# Side-chain changes in a minibinder against a jujube UPF0481 protein

The target was the UPF0481 protein At3g47200-like from Ziziphus jujuba.

Target sequence, possibly a single domain: MGEKKACPDEAIIIDIPEDLEPDLNSTCWIHRVPRKLRQVHEAAYTPQLISIGPLHYDEPKLNAMEQHKTKYHDQFWKRDFSKHIRENDIRDFIEEGARRERIWCSYAGSFELMNNRDMFFRVILRDVSFIFELFLRSYEHVLDNNDKPEEMKKDIQDYILRTPWLRKAVELDLIMLENQLSYFIFTELFDFILKKQPENQGNMNIPPYLSKHWKESESHDFFIRITCEFFIDYYRNGKATIKKPGEVELQQLNKIKHFTDLNKFAFSDDLL

Starting binder sequence: MSYRSYYRRQLFLRLEFIEEMEEDIEEELEEFEEDDDDNEEKPEEAKLAREMFKRFKKIKKELEKALKS

Predicted complex (target, then binder):
Amino acid sequence: MGEKKACPDEAIIIDIPEDLEPDLNSTCWIHRVPRKLRQVHEAAYTPQLISIGPLHYDEPKLNAMEQHKTKYHDQFWKRDFSKHIRENDIRDFIEEGARRERIWCSYAGSFELMNNRDMFFRVILRDVSFIFELFLRSYEHVLDNNDKPEEMKKDIQDYILRTPWLRKAVELDLIMLENQLSYFIFTELFDFILKKQPENQGNMNIPPYLSKHWKESESHDFFIRITCEFFIDYYRNGKATIKKPGEVELQQLNKIKHFTDLNKFAFSDDLL
Amino acid sequence: MSYRSYYRRQLFLRLEFIEEMEEDIEEELEEFEEDDDDNEEKPEEAKLAREMFKRFKKIKKELEKALKS
């Protein structure tokens, strides 16, 4: 299995399989940056503030945001459209056989939680819920202030969103390759939540902006829209003007594997 | 596209955002100092801001080095 160490006059070399260049088309599309790049400039390739997903779980330097993630998670499941969904149903949905394996197999290589599958899925669910709540708070703030004069605009009270450097730091960490969740988790869970709504006509638990998009295909369109709205500064990166995605571009954007894939569009002169 | 090009895009974007964040966090730290008497209830926010300011300065240097290689 392992190989013998080098001679005594050199540093002990543990023979570790060299990290290969990932195949960007593989089904295991979330991976660590190759060791040769990572070990020389580790901080350049790793999250600095907040941990999302299993690869940097429980790292002390990322601990400051853990309480905020829990508060966001708790608040998301108290929203009118989500509060009636039982915890066991949510867990069963995430851990349903084929979905469970897709989520698990999205990650290449080894990580600490690979030996604790229950905690792995609890981390996934908490982090998905945090992102849902973060994106919704950001989107709702934009909607509440839309078309208002500056003096009529309300200040947001949320610590992350009211603190410009912190919002940007969270935004940057959410696009780090080692800090990803597979995108299909977001769209499949959001669709599940919307399908669990009571079938009563005139049910007003769903926010007006969401009910405009509540059709089978439109739940995915909504989530990619709020994703793009959250990352608009990142998406525009250095360009004088970038048009918001139209419906054709949204269809292409819905094929991303994770948020890091937005890089493919941020450097394009057009989104087609 | 090779993953090396993929990571370079990420590094470039991160460097640009860090330059913006440094300006914002420096302004916030100045506000904490000016409002010490009025804003005693946010010691954790000030502590985080100071820690991240130091961290971003280090990371900026590492990003610049990584983009050269």

All structures, and all gains, losses and neutral effects, were computed rather than measured.

## 1. K42D/L63R

Binder K42 lay in a loop with no lasting target contact, while L63, in helix 2, rested against target A44. Predicted affinity decreased with K42D/L63R, and the starting design remained the parent sequence.

D42 found no steady partner, R63 only grazed target I12, and the binder shifted. A long, charged side chain probably suited the small nonpolar A44 poorly, although neither change was tested alone.

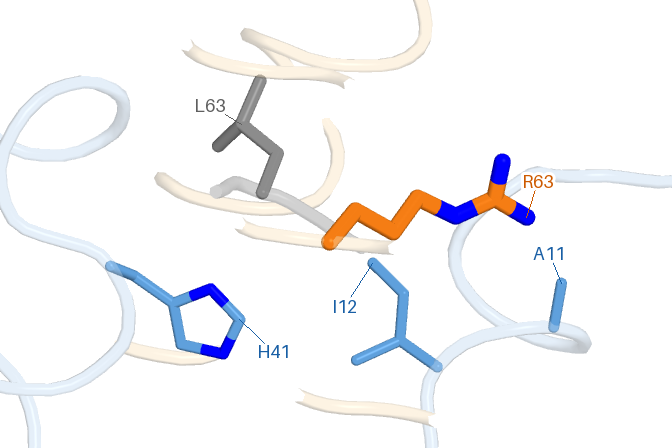
L63R near target A11, I12 and H41, with the old binder overlaid on the new pose (old side chain gray, new orange, target residues blue). Here and below, any dashes link polar atoms that lie close in one sampled model; the text goes by what most predictions agree on, which may be fewer bonds.

## 2. K42A/K65T

This variant shortened the binder's loop lysine and replaced K65 in helix 2, which had brushed target H41. Predicted binding was essentially unchanged, so neither change was kept.

T65 settled against H41, while A42 made no steady contact. Neither lysine appeared essential.

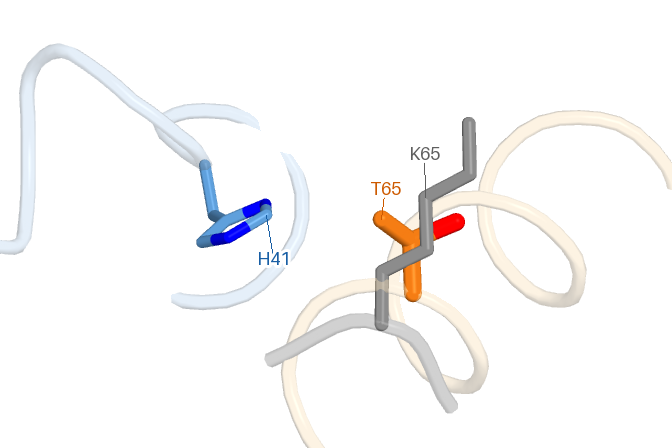
K65T beside target H41.

## 3. I59V/A66L

In binder helix 2, I59 had touched target Q48, and A66 had touched target H41. The pair was predicted to boost binding and became the parent sequence.

V59 retained Q48 and added target A43, L66 stayed against H41, and binder F56 also reached Q48. Leucine may have covered the histidine ring better while the smaller valine let the helix settle, but their contributions could not be separated.

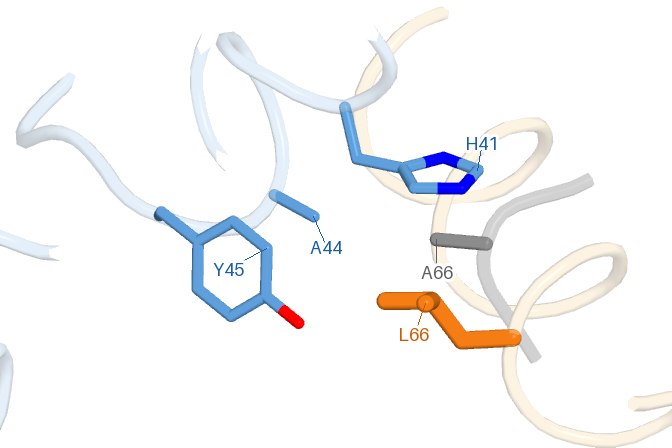
A66L with target H41, A44 and Y45.

## 4. E16N/M21I

In binder helix 1, E16 had lain against target N237, and M21 against target W165, K168, A169 and L172. Predicted affinity increased, and both changes joined I59V/A66L in the parent sequence.

N16 only skimmed target N237 and G238, while I21 kept K168 and A169. These reduced local contacts did not explain the gain. It may have arisen farther away, where binder Y3 formed hydrogen bonds to target E21 and the backbone of target I16.

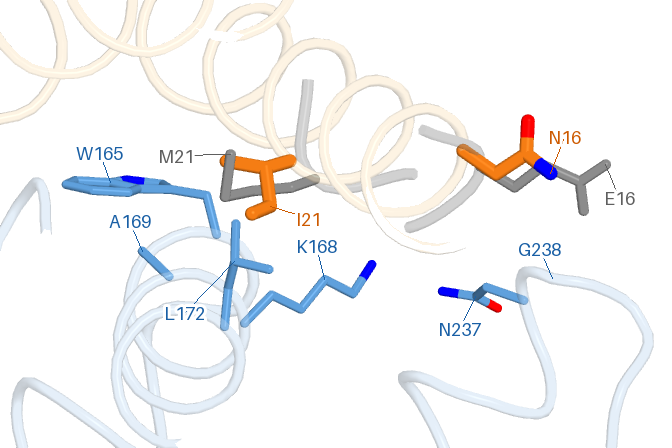
M21I and E16N with target W165, K168, A169, L172, N237 and G238.

## 5. A49Y/L63M

Both changes fell in binder helix 2, where A49 had faced target W165 and L63 had met target A44. The combination was computed to be strongly unfavorable and was discarded.

Y49 and M63 kept those partners, but distant binder Y3 lost its hydrogen bond to the target I16 backbone. Fitting a tyrosine ring where a methyl group had met tryptophan may have disturbed the wider interface, though methionine could also have contributed.

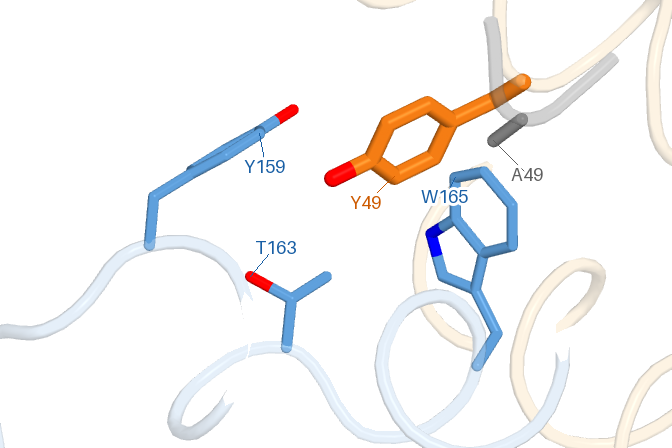
A49Y with target Y159, T163 and W165.

## 6. F17V/I25L

In helix 1, binder F17 had spread across target K168, E171, L172, D233, Y234 and N237, and binder I25 had touched target W165. The computed effect was neutral, leaving the parent sequence in place.

V17 held on to L172, Y234 and N237, and L25 still met W165. Preserving hydrophobic contact at both sites apparently sufficed, even without the aromatic ring.

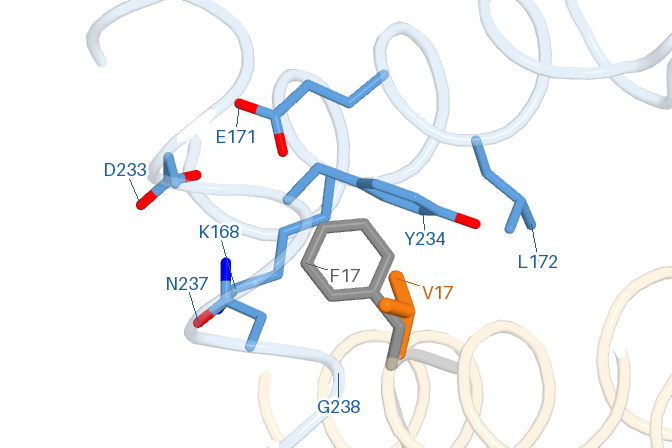
F17V among target K168, E171, L172, D233, Y234 and N237.

## 7. F17D/K42E

Here acidic residues replaced binder F17, on the patch around target L172 and Y234, and binder K42, near the similarly charged target R162. Predicted affinity decreased sharply, and the variant was dropped.

The binder moved, D17 touched only target K168 and L172, and E42 had no steady partner. Since valine had been tolerated, the likely problem was a carboxylate on a partly nonpolar patch near acidic target E171 and D233. Any relief of repulsion at R162 did not compensate.

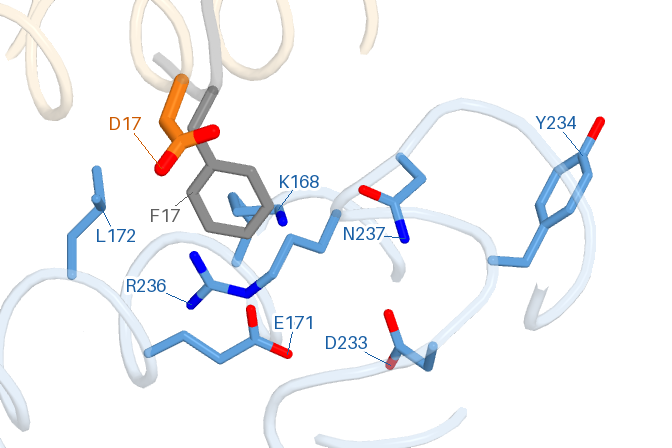
F17D among target K168, E171, L172, D233 and Y234.

## 8. I25N/L48M

Binder I25 in helix 1 and L48 in helix 2 had both leaned on target W165, with L48 also touching target Y159. These changes were predicted to diminish binding greatly and were not retained.

In a shifted pose, N25 scarcely reached W165, and M48 lay against target M65 and Y159. Loss of hydrophobic cover over the tryptophan was a plausible cause, to which either change could have contributed.

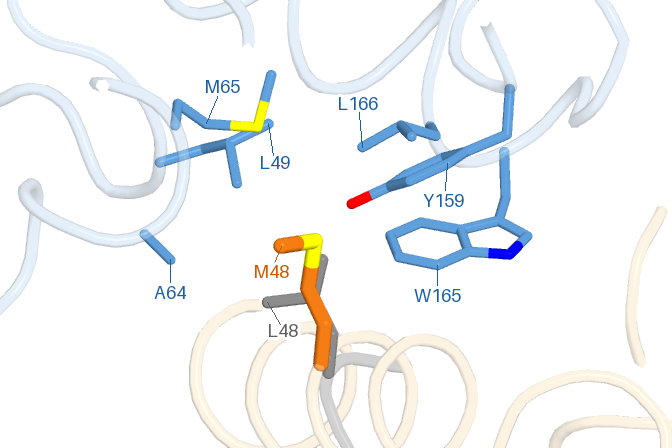
L48M with target M65, Y159 and W165.

## 9. L13M/F17V

Binder L13, in helix 1, had contacted target Y234 and Y235, a turn away from binder F17 on its broad patch. Predicted affinity held about level, and the parent sequence stood.

M13 added target G238 and F267, while V17 again kept target L172, Y234 and N237. Binder N16 gained a hydrogen bond to the G238 backbone, but binder R14 and E20 lost their salt bridges. Gains and losses may have cancelled.

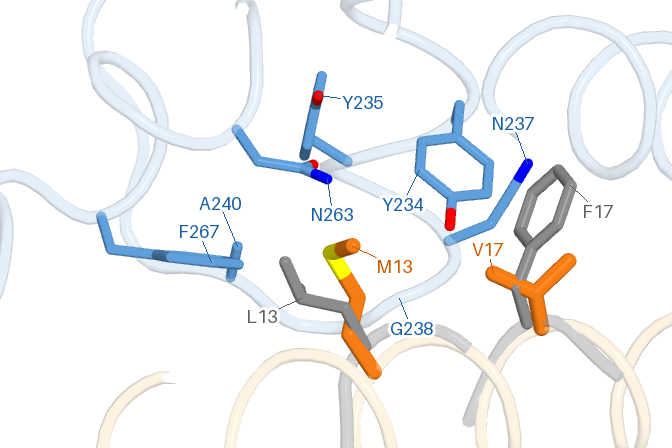
F17V and L13M with target Y234, Y235, N237, G238 and F267.

## 10. R14G/A49L

Binder R14, in helix 1, had formed a salt bridge with target D15, hydrogen-bonded to the target A44 backbone and touched target L172. Binder A49 had sat against target W165. The variant was computed to be unfavorable and was set aside.

G14 merely grazed target Y234, L49 stayed on W165, and the pose changed. Glycine removed the arginine's interactions and tends to destabilize helices. Crowding at position 49 was also possible, as with tyrosine.

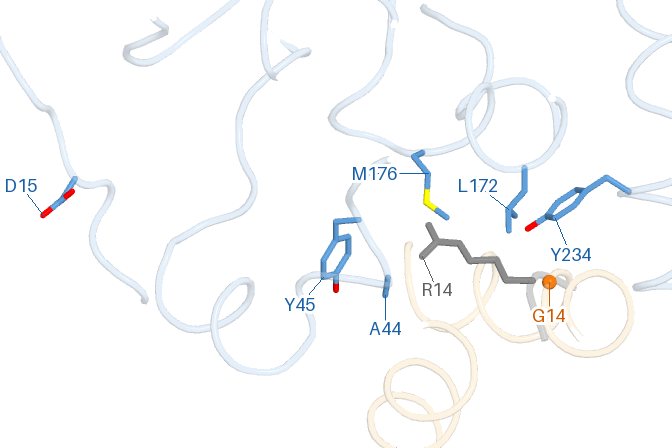
R14G with target D15, A44, L172 and Y234.

## 11. L13M/E20S

In helix 1, binder L13 had rested on target Y234 and Y235, and binder E20 had formed a salt bridge with target K168. Predicted binding hardly moved, and the parent sequence was retained.

M13 again extended to target G238 and F267, and S20 hydrogen-bonded to K168. A neutral polar contact seemed able to replace the charge pair, at least alongside methionine.

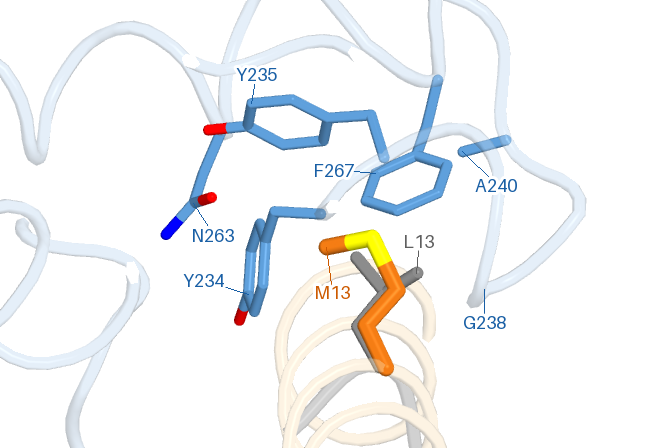
L13M with target Y234, Y235, G238 and F267.

## 12. L13M/E62S

The same change beside target Y234 and Y235 was paired with replacement of binder E62, which had hydrogen-bonded to target H41 from helix 2. This was computed to be neutral and was not carried forward.

M13 added target G238 and A240, while S62 touched target A44 in place of H41. The hydrogen bond appeared dispensable here, and methionine's longer reach again brought no evident benefit.

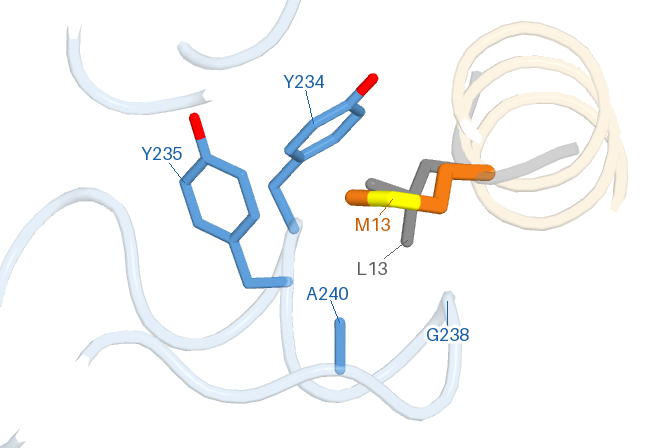
L13M with target Y234, Y235, G238 and A240.

## 13. S2Q/E20Q

Binder S2, in the N-terminal loop, had lacked a stable partner, whereas binder E20 had paired with target K168. Predicted affinity stayed much the same, so the parent sequence was kept.

Q2 remained unengaged. Q20 lay along K168 and hydrogen-bonded to target N237, again suggesting that position 20 did not require a charge.

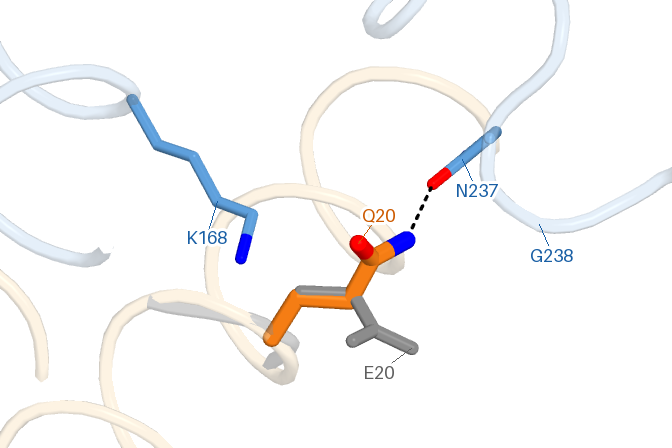
E20Q with target K168, N237 and G238.

## 14. F17V/D24Q

Binder F17 had covered the patch around target L172 and Y234. Farther along helix 1, D24 had touched target P164 and W165 and formed a salt bridge with target K168. No appreciable change in binding was predicted, and the variant was not adopted.

V17 retained target K168, L172, Y234 and N237. Q24 kept P164 and hydrogen-bonded to the W165 backbone, perhaps offsetting the lost salt bridge.

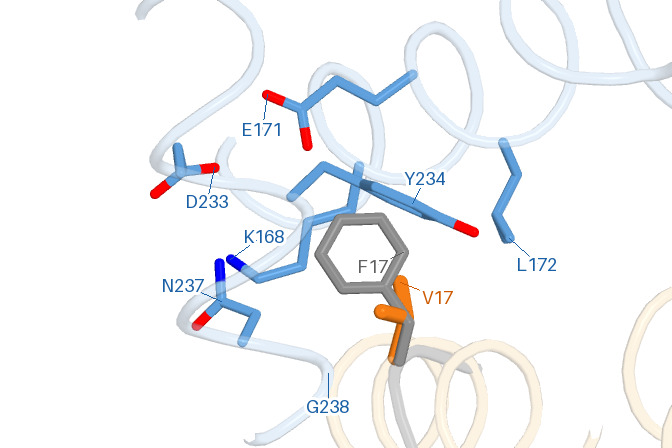
F17V with target K168, L172, Y234 and N237.

## What the predictions favored

The best design overall was variant 4, carrying E16N/M21I/I59V/A66L, and its interface was modelled with confidence.

Final binder sequence: MSYRSYYRRQLFLRLNFIEEIEEDIEEELEEFEEDDDDNEEKPEEAKLAREMFKRFKKVKKELEKLLKS

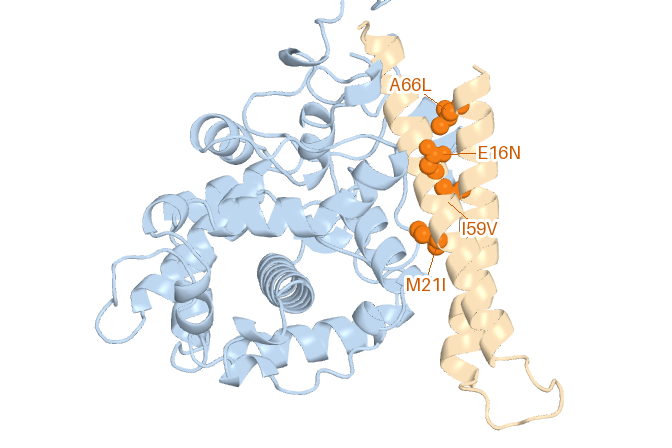
The final complex, with the target pale blue, the binder pale orange and side chains that differ from the start as orange spheres.

The predictions favored hydrophobic cover around target W165, supplied by binder I25 (or leucine), L48 and M52, with a small A49. They also favored a nonpolar residue at binder position 17, phenylalanine or valine, against target L172 and Y234. The predicted gains came in pairs: V59 with L66 along target A43, Q48 and H41, and N16 with I21, the latter against target K168 and A169.

Binder Y3 and R14 supplied hydrogen bonds to the target backbone in the best model. Binder positions 20, 24 and 62 accepted neutral polar side chains, and position 13 accepted leucine or methionine.

The changes to avoid, each inferred from paired changes, were charge at binder positions 17 or 63, bulk at 49, glycine at 14 and a polar residue at 25.